# A minibinder against a DinB family protein from Cytophagales

Acidic and oily side chains lay side by side at this site on a DinB family protein from Cytophagales, spread across loops and neighboring helices. The chemical problem for a 64-residue minibinder was to cover the nonpolar groups while accommodating the carboxylates, which are costly to take out of water. All structures and binding effects described here were computed, and none was measured.

Target sequence: MSVNQSTERAFSDKNILLMDAIKQQLVKHIQGGEAFLPIDKLLPKIPFEALGTVIEGLPYTIWQQFHHLSFCQKDILDFSIDPNYTHYEWPKDYWTTDLAPIIEEEWEVAQETYFKERRQFIDLILDAKTDLNKPFAHGTGQTLFREALLVIEHTAYHTGQILVMARKLQLL

Starting binder: MREKIRRSAERRLEWLAERQPEVAELLAEAGDDPKAYKAAAREIFEKYGGDNPGRLEIVLAALD

The predicted pose of the binder on its target:
Amino acid sequence: MSVNQSTERAFSDKNILLMDAIKQQLVKHIQGGEAFLPIDKLLPKIPFEALGTVIEGLPYTIWQQFHHLSFCQKDILDFSIDPNYTHYEWPKDYWTTDLAPIIEEEWEVAQETYFKERRQFIDLILDAKTDLNKPFAHGTGQTLFREALLVIEHTAYHTGQILVMARKLQLL
Amino acid sequence: MREKIRRSAERRLEWLAERQPEVAELLAEAGDDPKAYKAAAREIFEKYGGDNPGRLEIVLAALD
């Protein structure tokens, strides 16, 4: 084995280990608990009946906040997996005009969908073939690393807003 | 489905009434009269925990 082949293998192994460590860190932050309350612990404290409560001075209900958070995660996931991704219309597609779900099953399904799609995004990051630094061919320079940071930021922001609203309604 | 919508709406109204005296008063004034109850529910959902106009009509129809 030539020196060049031995050096190239050692360099490649180090890059795989570094990439895996970065992927693990991103997944940890996506799940929360590092700097903000995980949404997994917040949502069970919010009963169906509270979701549509209007809070004076705020533009959105808890339902609208969660729907928006879930939709934006799906939007980022769709962009990251679909080379034929087409943009949604802001703000119409990003914010529901529904203040509440009509029945409790809608709340249950919305939560299930959110966590299933979060799992899909996490699985995309953890895929051994994923290069976090490769720009999407259909994008304008975005990488999956950038999209993961966006999911982290947006989840933290809207979880924080929902938490404050839940405290205002004395659910915590 | 209609029964689920009715039960869900009644739960939402009771939840609001426990927390907002104005809601409790509107429901008490309506009493057992279905027409008055539906009118109270409309006012309550519009002011305190409502739906958009289209979904509100679906909810209110279940209270008939």

Initially, the binder's first helix lay across target F48, E49, I102 and I103, with binder R11 forming salt bridges to target E49 and E104. The fourth helix also met target I102. Each design was made from, and compared with, the best one so far, called the baseline. Mutated positions always refer to the binder.

## R to S at position 12, W to E at position 15

Together, these first-helix mutations were predicted to weaken binding greatly, and no reliable complex emerged. R12 had rested on target F48, and W15 on target E49, A50 and T53. Both replacements offered less surface to bury, and the new glutamate may have been repelled by target E49.

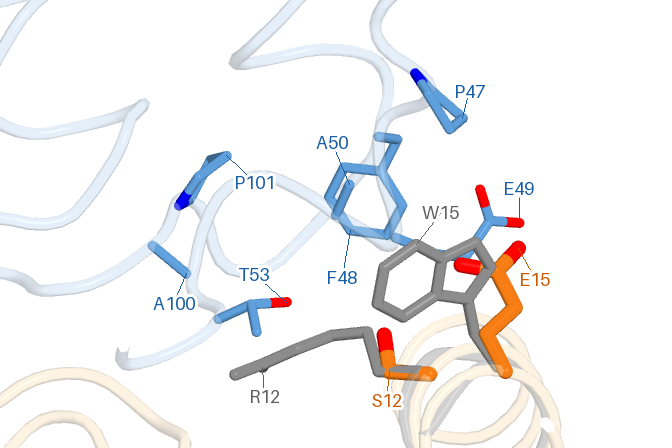
R to S at position 12 and W to E at position 15, overlaid on the earlier pose near target F48, E49 and T53, with old side chains gray, new ones orange and target residues blue. Only one of the repeated predictions is pictured each time, with dashes for its possible hydrogen bonds; only those that persist from model to model count as bonds in the text.

## I to S at position 5, W to E at position 15

The predicted effect of this first-helix pair was negative. The binder adopted a different pose, in which S5 kept the isoleucine's contact with target I103, lost I102 and hydrogen-bonded to E105. Binder E15 found no lasting partner. The polar gain apparently did not repay the lost nonpolar packing.

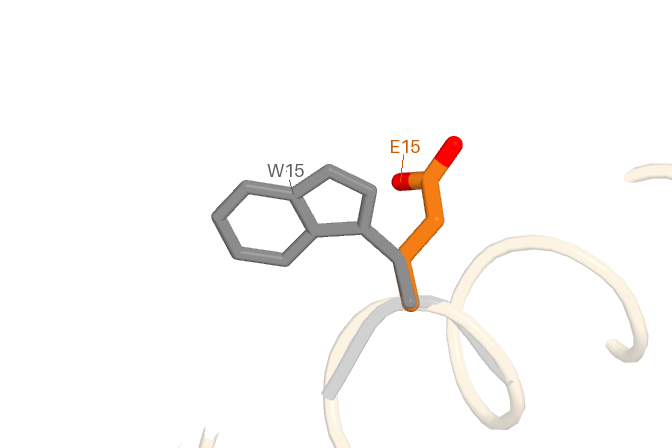
W to E at position 15, with the old binder overlaid on the new pose and no target residue near enough to draw.

## Y to Q at position 48

This loop mutation left predicted binding essentially unchanged. Y48 had formed a main-chain hydrogen bond with target V54, whereas Q48 only grazed target G52, T53, V54 and L99. The aromatic ring seemed dispensable in this baseline.

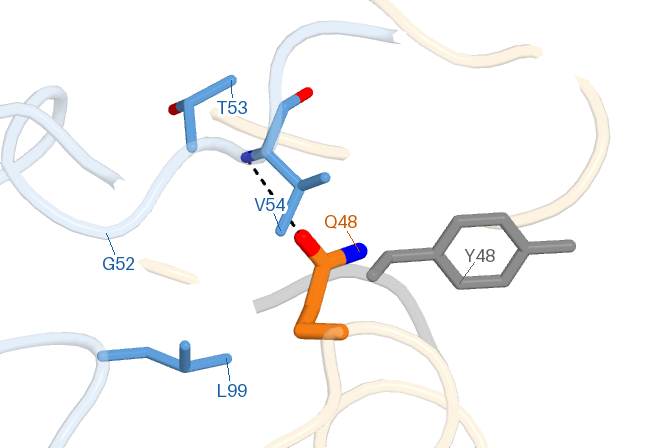
Y to Q at position 48 beside target V54 and L99, with the old binder overlaid on the new pose.

## I to V at position 58

Shortening this fourth-helix side chain made no appreciable predicted difference. I58 had reached target I102 and valine no longer did so consistently, suggesting that the contact contributed little.

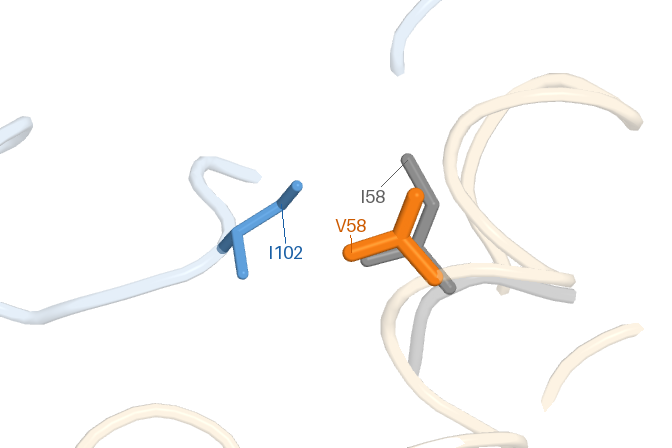
I to V at position 58 near target I102.

## N to Q at position 52, R to E at position 55

A large predicted weakening followed these mutations, with no dependable pose. Loop residue N52 had hydrogen-bonded to target T97 and D98. R55, in the fourth helix, had lain against target I102 and formed salt bridges with D98 and E106. Reversing its charge probably introduced repulsion, although the longer amide at position 52 may also have mattered.

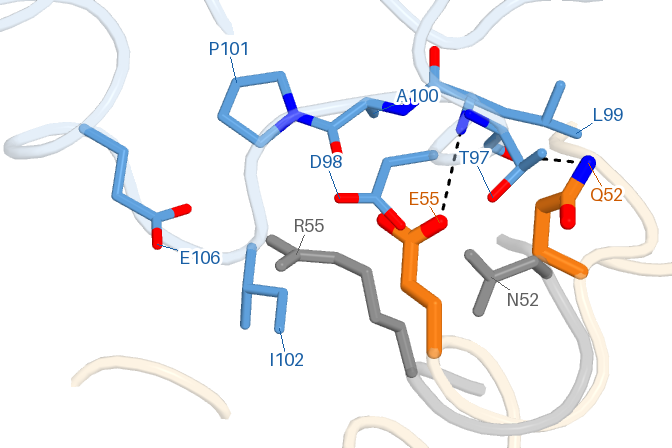
N to Q at position 52 and R to E at position 55, near target T97, D98, I102 and E106.

## K to V at position 4

Valine at this first-helix position was predicted to weaken binding. It exchanged the lysine's salt bridge with target E105 for packing against I103. Binder M1 also left target I103, and binder Y48 lost its bond to target V54. A small hydrophobic contact seemed a poor substitute for the charge pair.

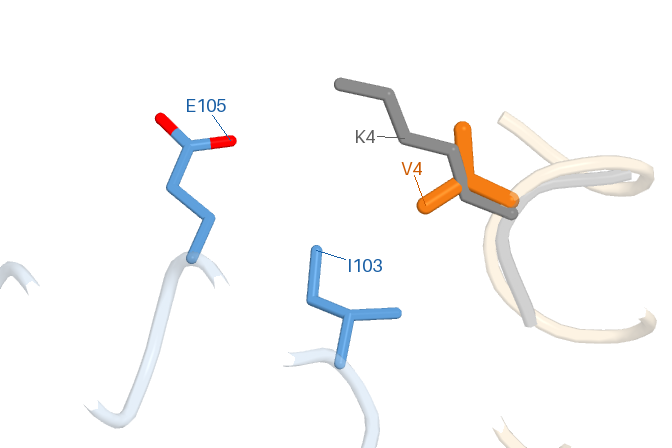
K to V at position 4 beside target I103 and E105.

## S to D at position 8

For this first-helix mutation, the predicted effect was negative. Aspartate kept the serine's contacts with target F48 and I103 and added a hydrogen bond to the main chain of target E104. It also brought like charges together at E104, which likely outweighed the new bond.

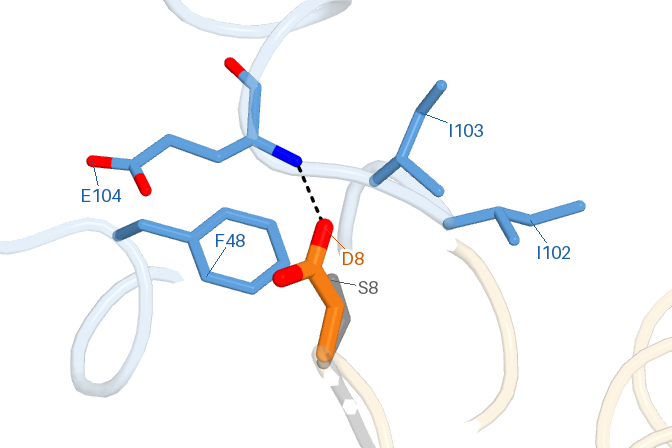
S to D at position 8 among target F48, I103 and E104.

## I to E at position 5, S to H at position 8

These first-helix mutations were predicted to weaken binding severely, leaving no credible complex. I5 had covered target I102 and I103, while S8 sat against target F48 and I103. Either a carboxylate on that oily patch or a bulky ring in the serine's place could have been responsible.

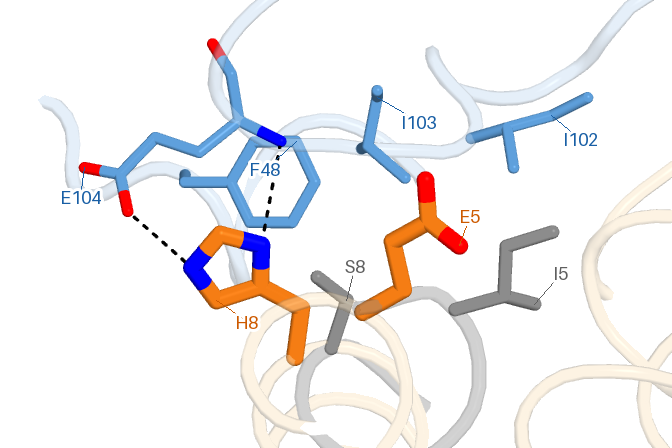
I to E at position 5 and S to H at position 8, near target F48, I102 and I103.

## W to I at position 15

Isoleucine here had a strongly negative predicted effect, and the binder could not be placed reliably. From the first helix, the tryptophan had spanned target E49, A50 and T53. Hydrophobicity alone was apparently insufficient, as neither isoleucine nor the earlier glutamate offered the indole's broad, flat face.

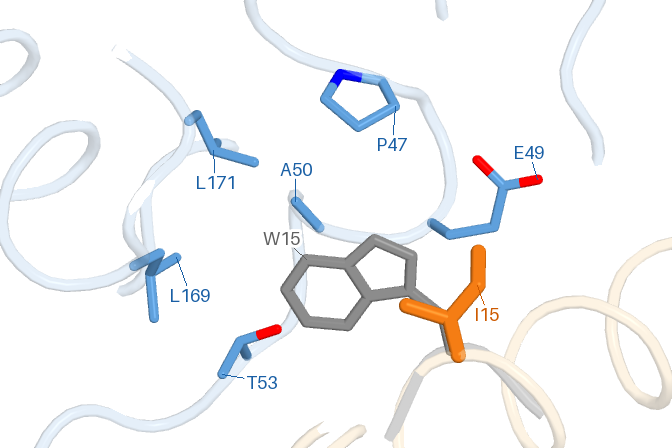
W to I at position 15, overlaid on the earlier pose near target E49, A50 and T53.

## K to I at position 47

This third-helix mutation was predicted to strengthen binding greatly, and the design became the baseline. Its own contacts did not explain the gain: lysine had only brushed target V54, and isoleucine only brushed target L99.

The pose shifted, however. Binder K4 moved its salt bridge from target E105 to E108, binder S8 met target E104, and binder R12 hydrogen-bonded to the main chain of target P101. Binder M1 and I5 released target I103 and I102, respectively. The benefit may have come indirectly from this reseating.

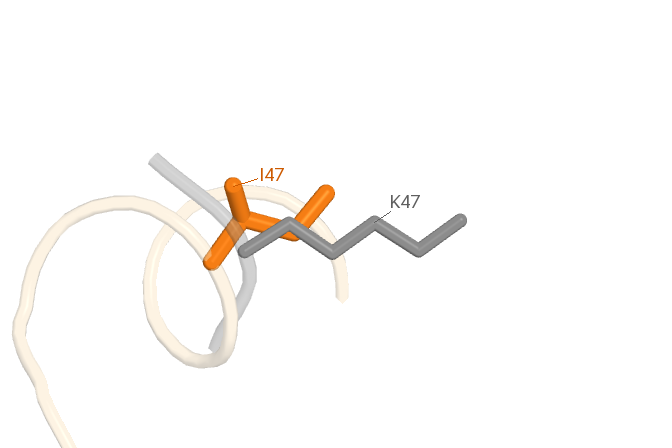
K to I at position 47, with the old binder overlaid on the new pose and no target residue within drawing range.

## R to Y at position 12

With tyrosine in this first-helix position, predicted binding weakened sharply and no trustworthy pose remained. R12 had lain along target F48 and E49 while bonding to the main chain of P101. A rigid, uncharged ring probably could not reproduce that combination.

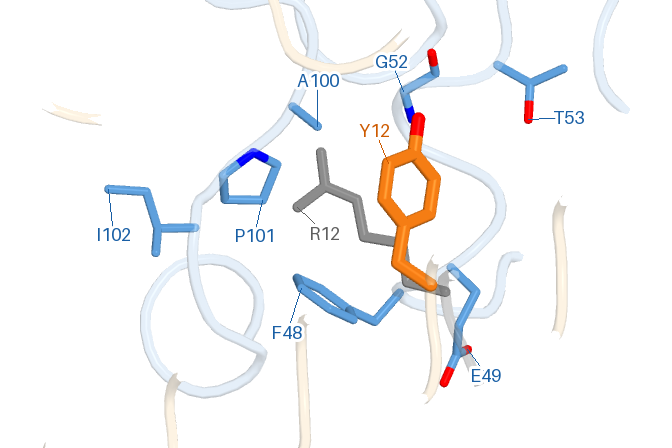
R to Y at position 12 among target F48, E49 and P101.

## K to I at position 4, R to E at position 55

The predicted effect of this pair was strongly negative, with the binder's placement unresolved. At baseline, K4 had paired with target E108, and R55 with target E106 while contacting I102 and I103. Removing one positive charge and reversing the other plausibly spoiled the match to this acidic surface.

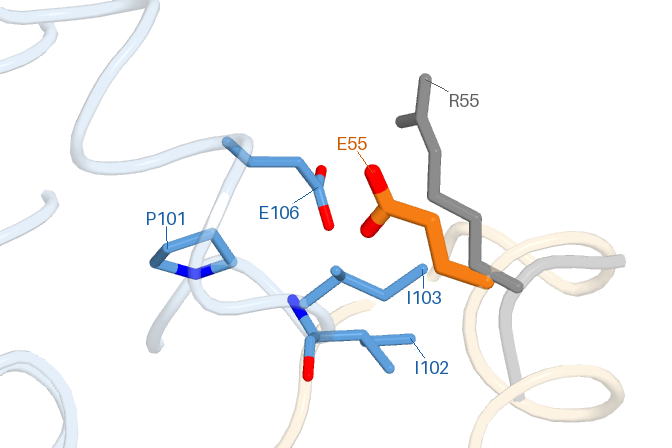
R to E at position 55, overlaid on the earlier pose near target I102, I103 and E106.

## G to Q at position 49, R to Q at position 55

The two glutamines were predicted to weaken binding greatly. Loop residue G49 had made little contact, whereas Q49 hydrogen-bonded to target T53 and the main chain of target E49. Binder Q55 lost the salt bridge to target E106 and bonded to the main chain of A100. The pose moved, breaking the links from binder K4 to target E108 and from binder R12 to target P101. The new bonds apparently could not compensate.

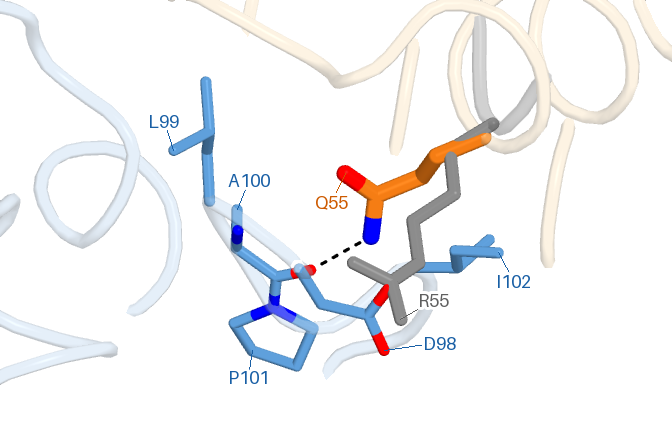
R to Q at position 55 near target D98, A100 and I102, with the old binder overlaid on the new pose.

## Q to K at position 20

Lysine in this loop produced a large predicted weakening. Q20 had hydrogen-bonded to the main chain of target V54, but K20 held no stable contact. The pose shifted, with binder K4 returning from target E108 to E105. The amide may have anchored the baseline's orientation in a way that added charge could not.

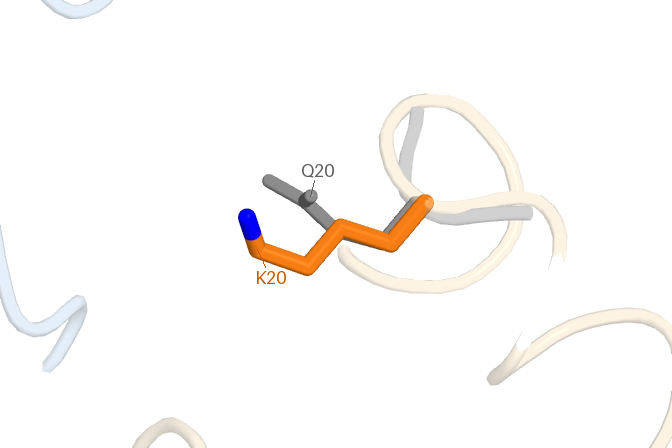
Q to K at position 20, with the old binder overlaid on the new pose and no target residue close enough to show.

## R to K at position 12, R to L at position 55

Jointly, these mutations were predicted to strengthen binding, and both passed into the baseline. Like the arginine, K12 contacted target F48 and E49 and bonded to the main chain of P101. L55 kept the packing against target I102, I103 and E106 without the salt bridge, while binder V59 left target I102. Leucine may have suited the paired isoleucines better, but neither mutation was tried alone.

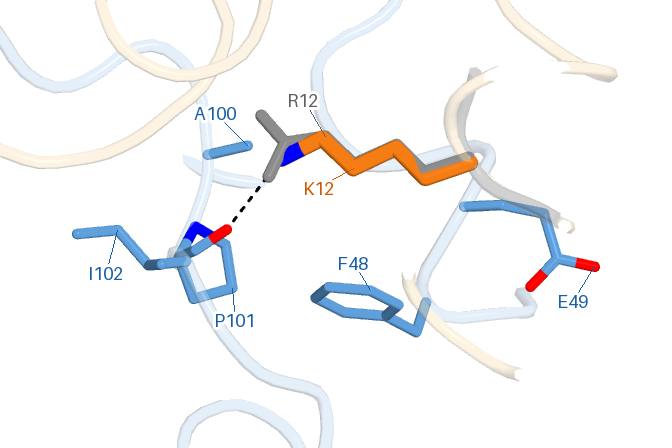
R to K at position 12 beside target F48, E49 and P101.

## Y to G at position 48

Glycine here was predicted to weaken binding greatly, and no convincing complex formed. In this baseline, Y48 rested on target L99. Unlike the glutamine tolerated in the starting design, glycine removed the side chain entirely and may have loosened the loop.

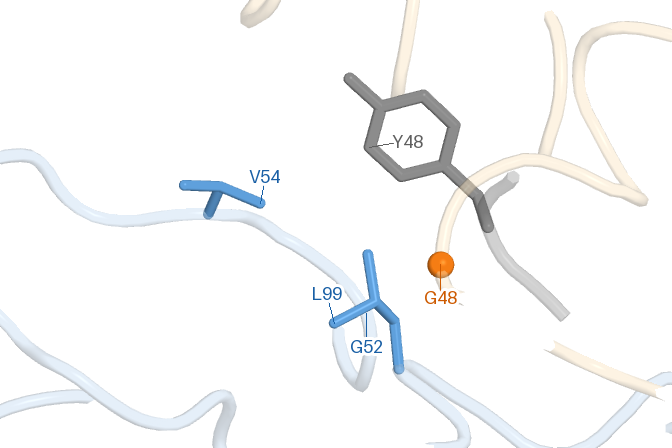
Y to G at position 48, overlaid on the earlier pose near target V54 and L99.

## N to M at position 52

This loop mutation had a strongly negative predicted effect, yielding no reliable pose. N52 had only skimmed target I102, so lost contacts did not account for the result. Asparagine may have helped shape the loop.

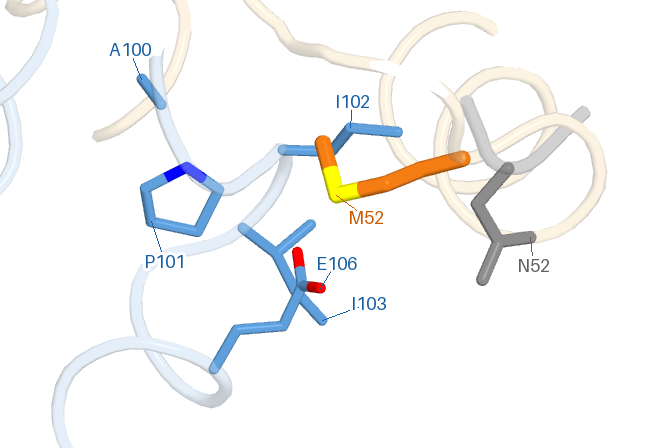
N to M at position 52, overlaid on the earlier pose near target P101 and I102.

## What this target asked of a binder

The best design combined K to I at position 47, R to K at position 12 and R to L at position 55. It was predicted to bind far more strongly than the start, through a confidently modelled interface.

Final binder: MREKIRRSAERKLEWLAERQPEVAELLAEAGDDPKAYKAAAREIFEIYGGDNPGLLEIVLAALD

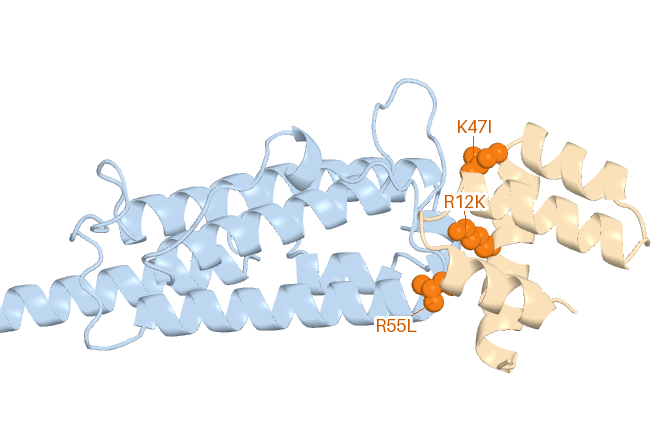
The final complex, with the target pale blue, the binder pale orange and the mutated side chains as orange spheres.

The predictions favored a first helix with positive charges at positions 4 and 11 facing target E108, E49 and E104, a small neutral residue at 8, and a long basic side chain at 12 reaching target P101. They favored tryptophan at 15, which finally covered target E49, A50, L169 and L171 and hydrogen-bonded to T53.

Elsewhere they favored binder Q20 against target V54, isoleucine at 47, a retained side chain at 48 and asparagine at 52. Leucine at 55 over target I102 and I103 was favored in combination with K12. They disfavored carboxylates at 5, 8, 15 and 55, though only position 8 was tested singly, along with tyrosine at 12 and the replacement of well-placed polar groups by hydrophobic ones at 4 and 52.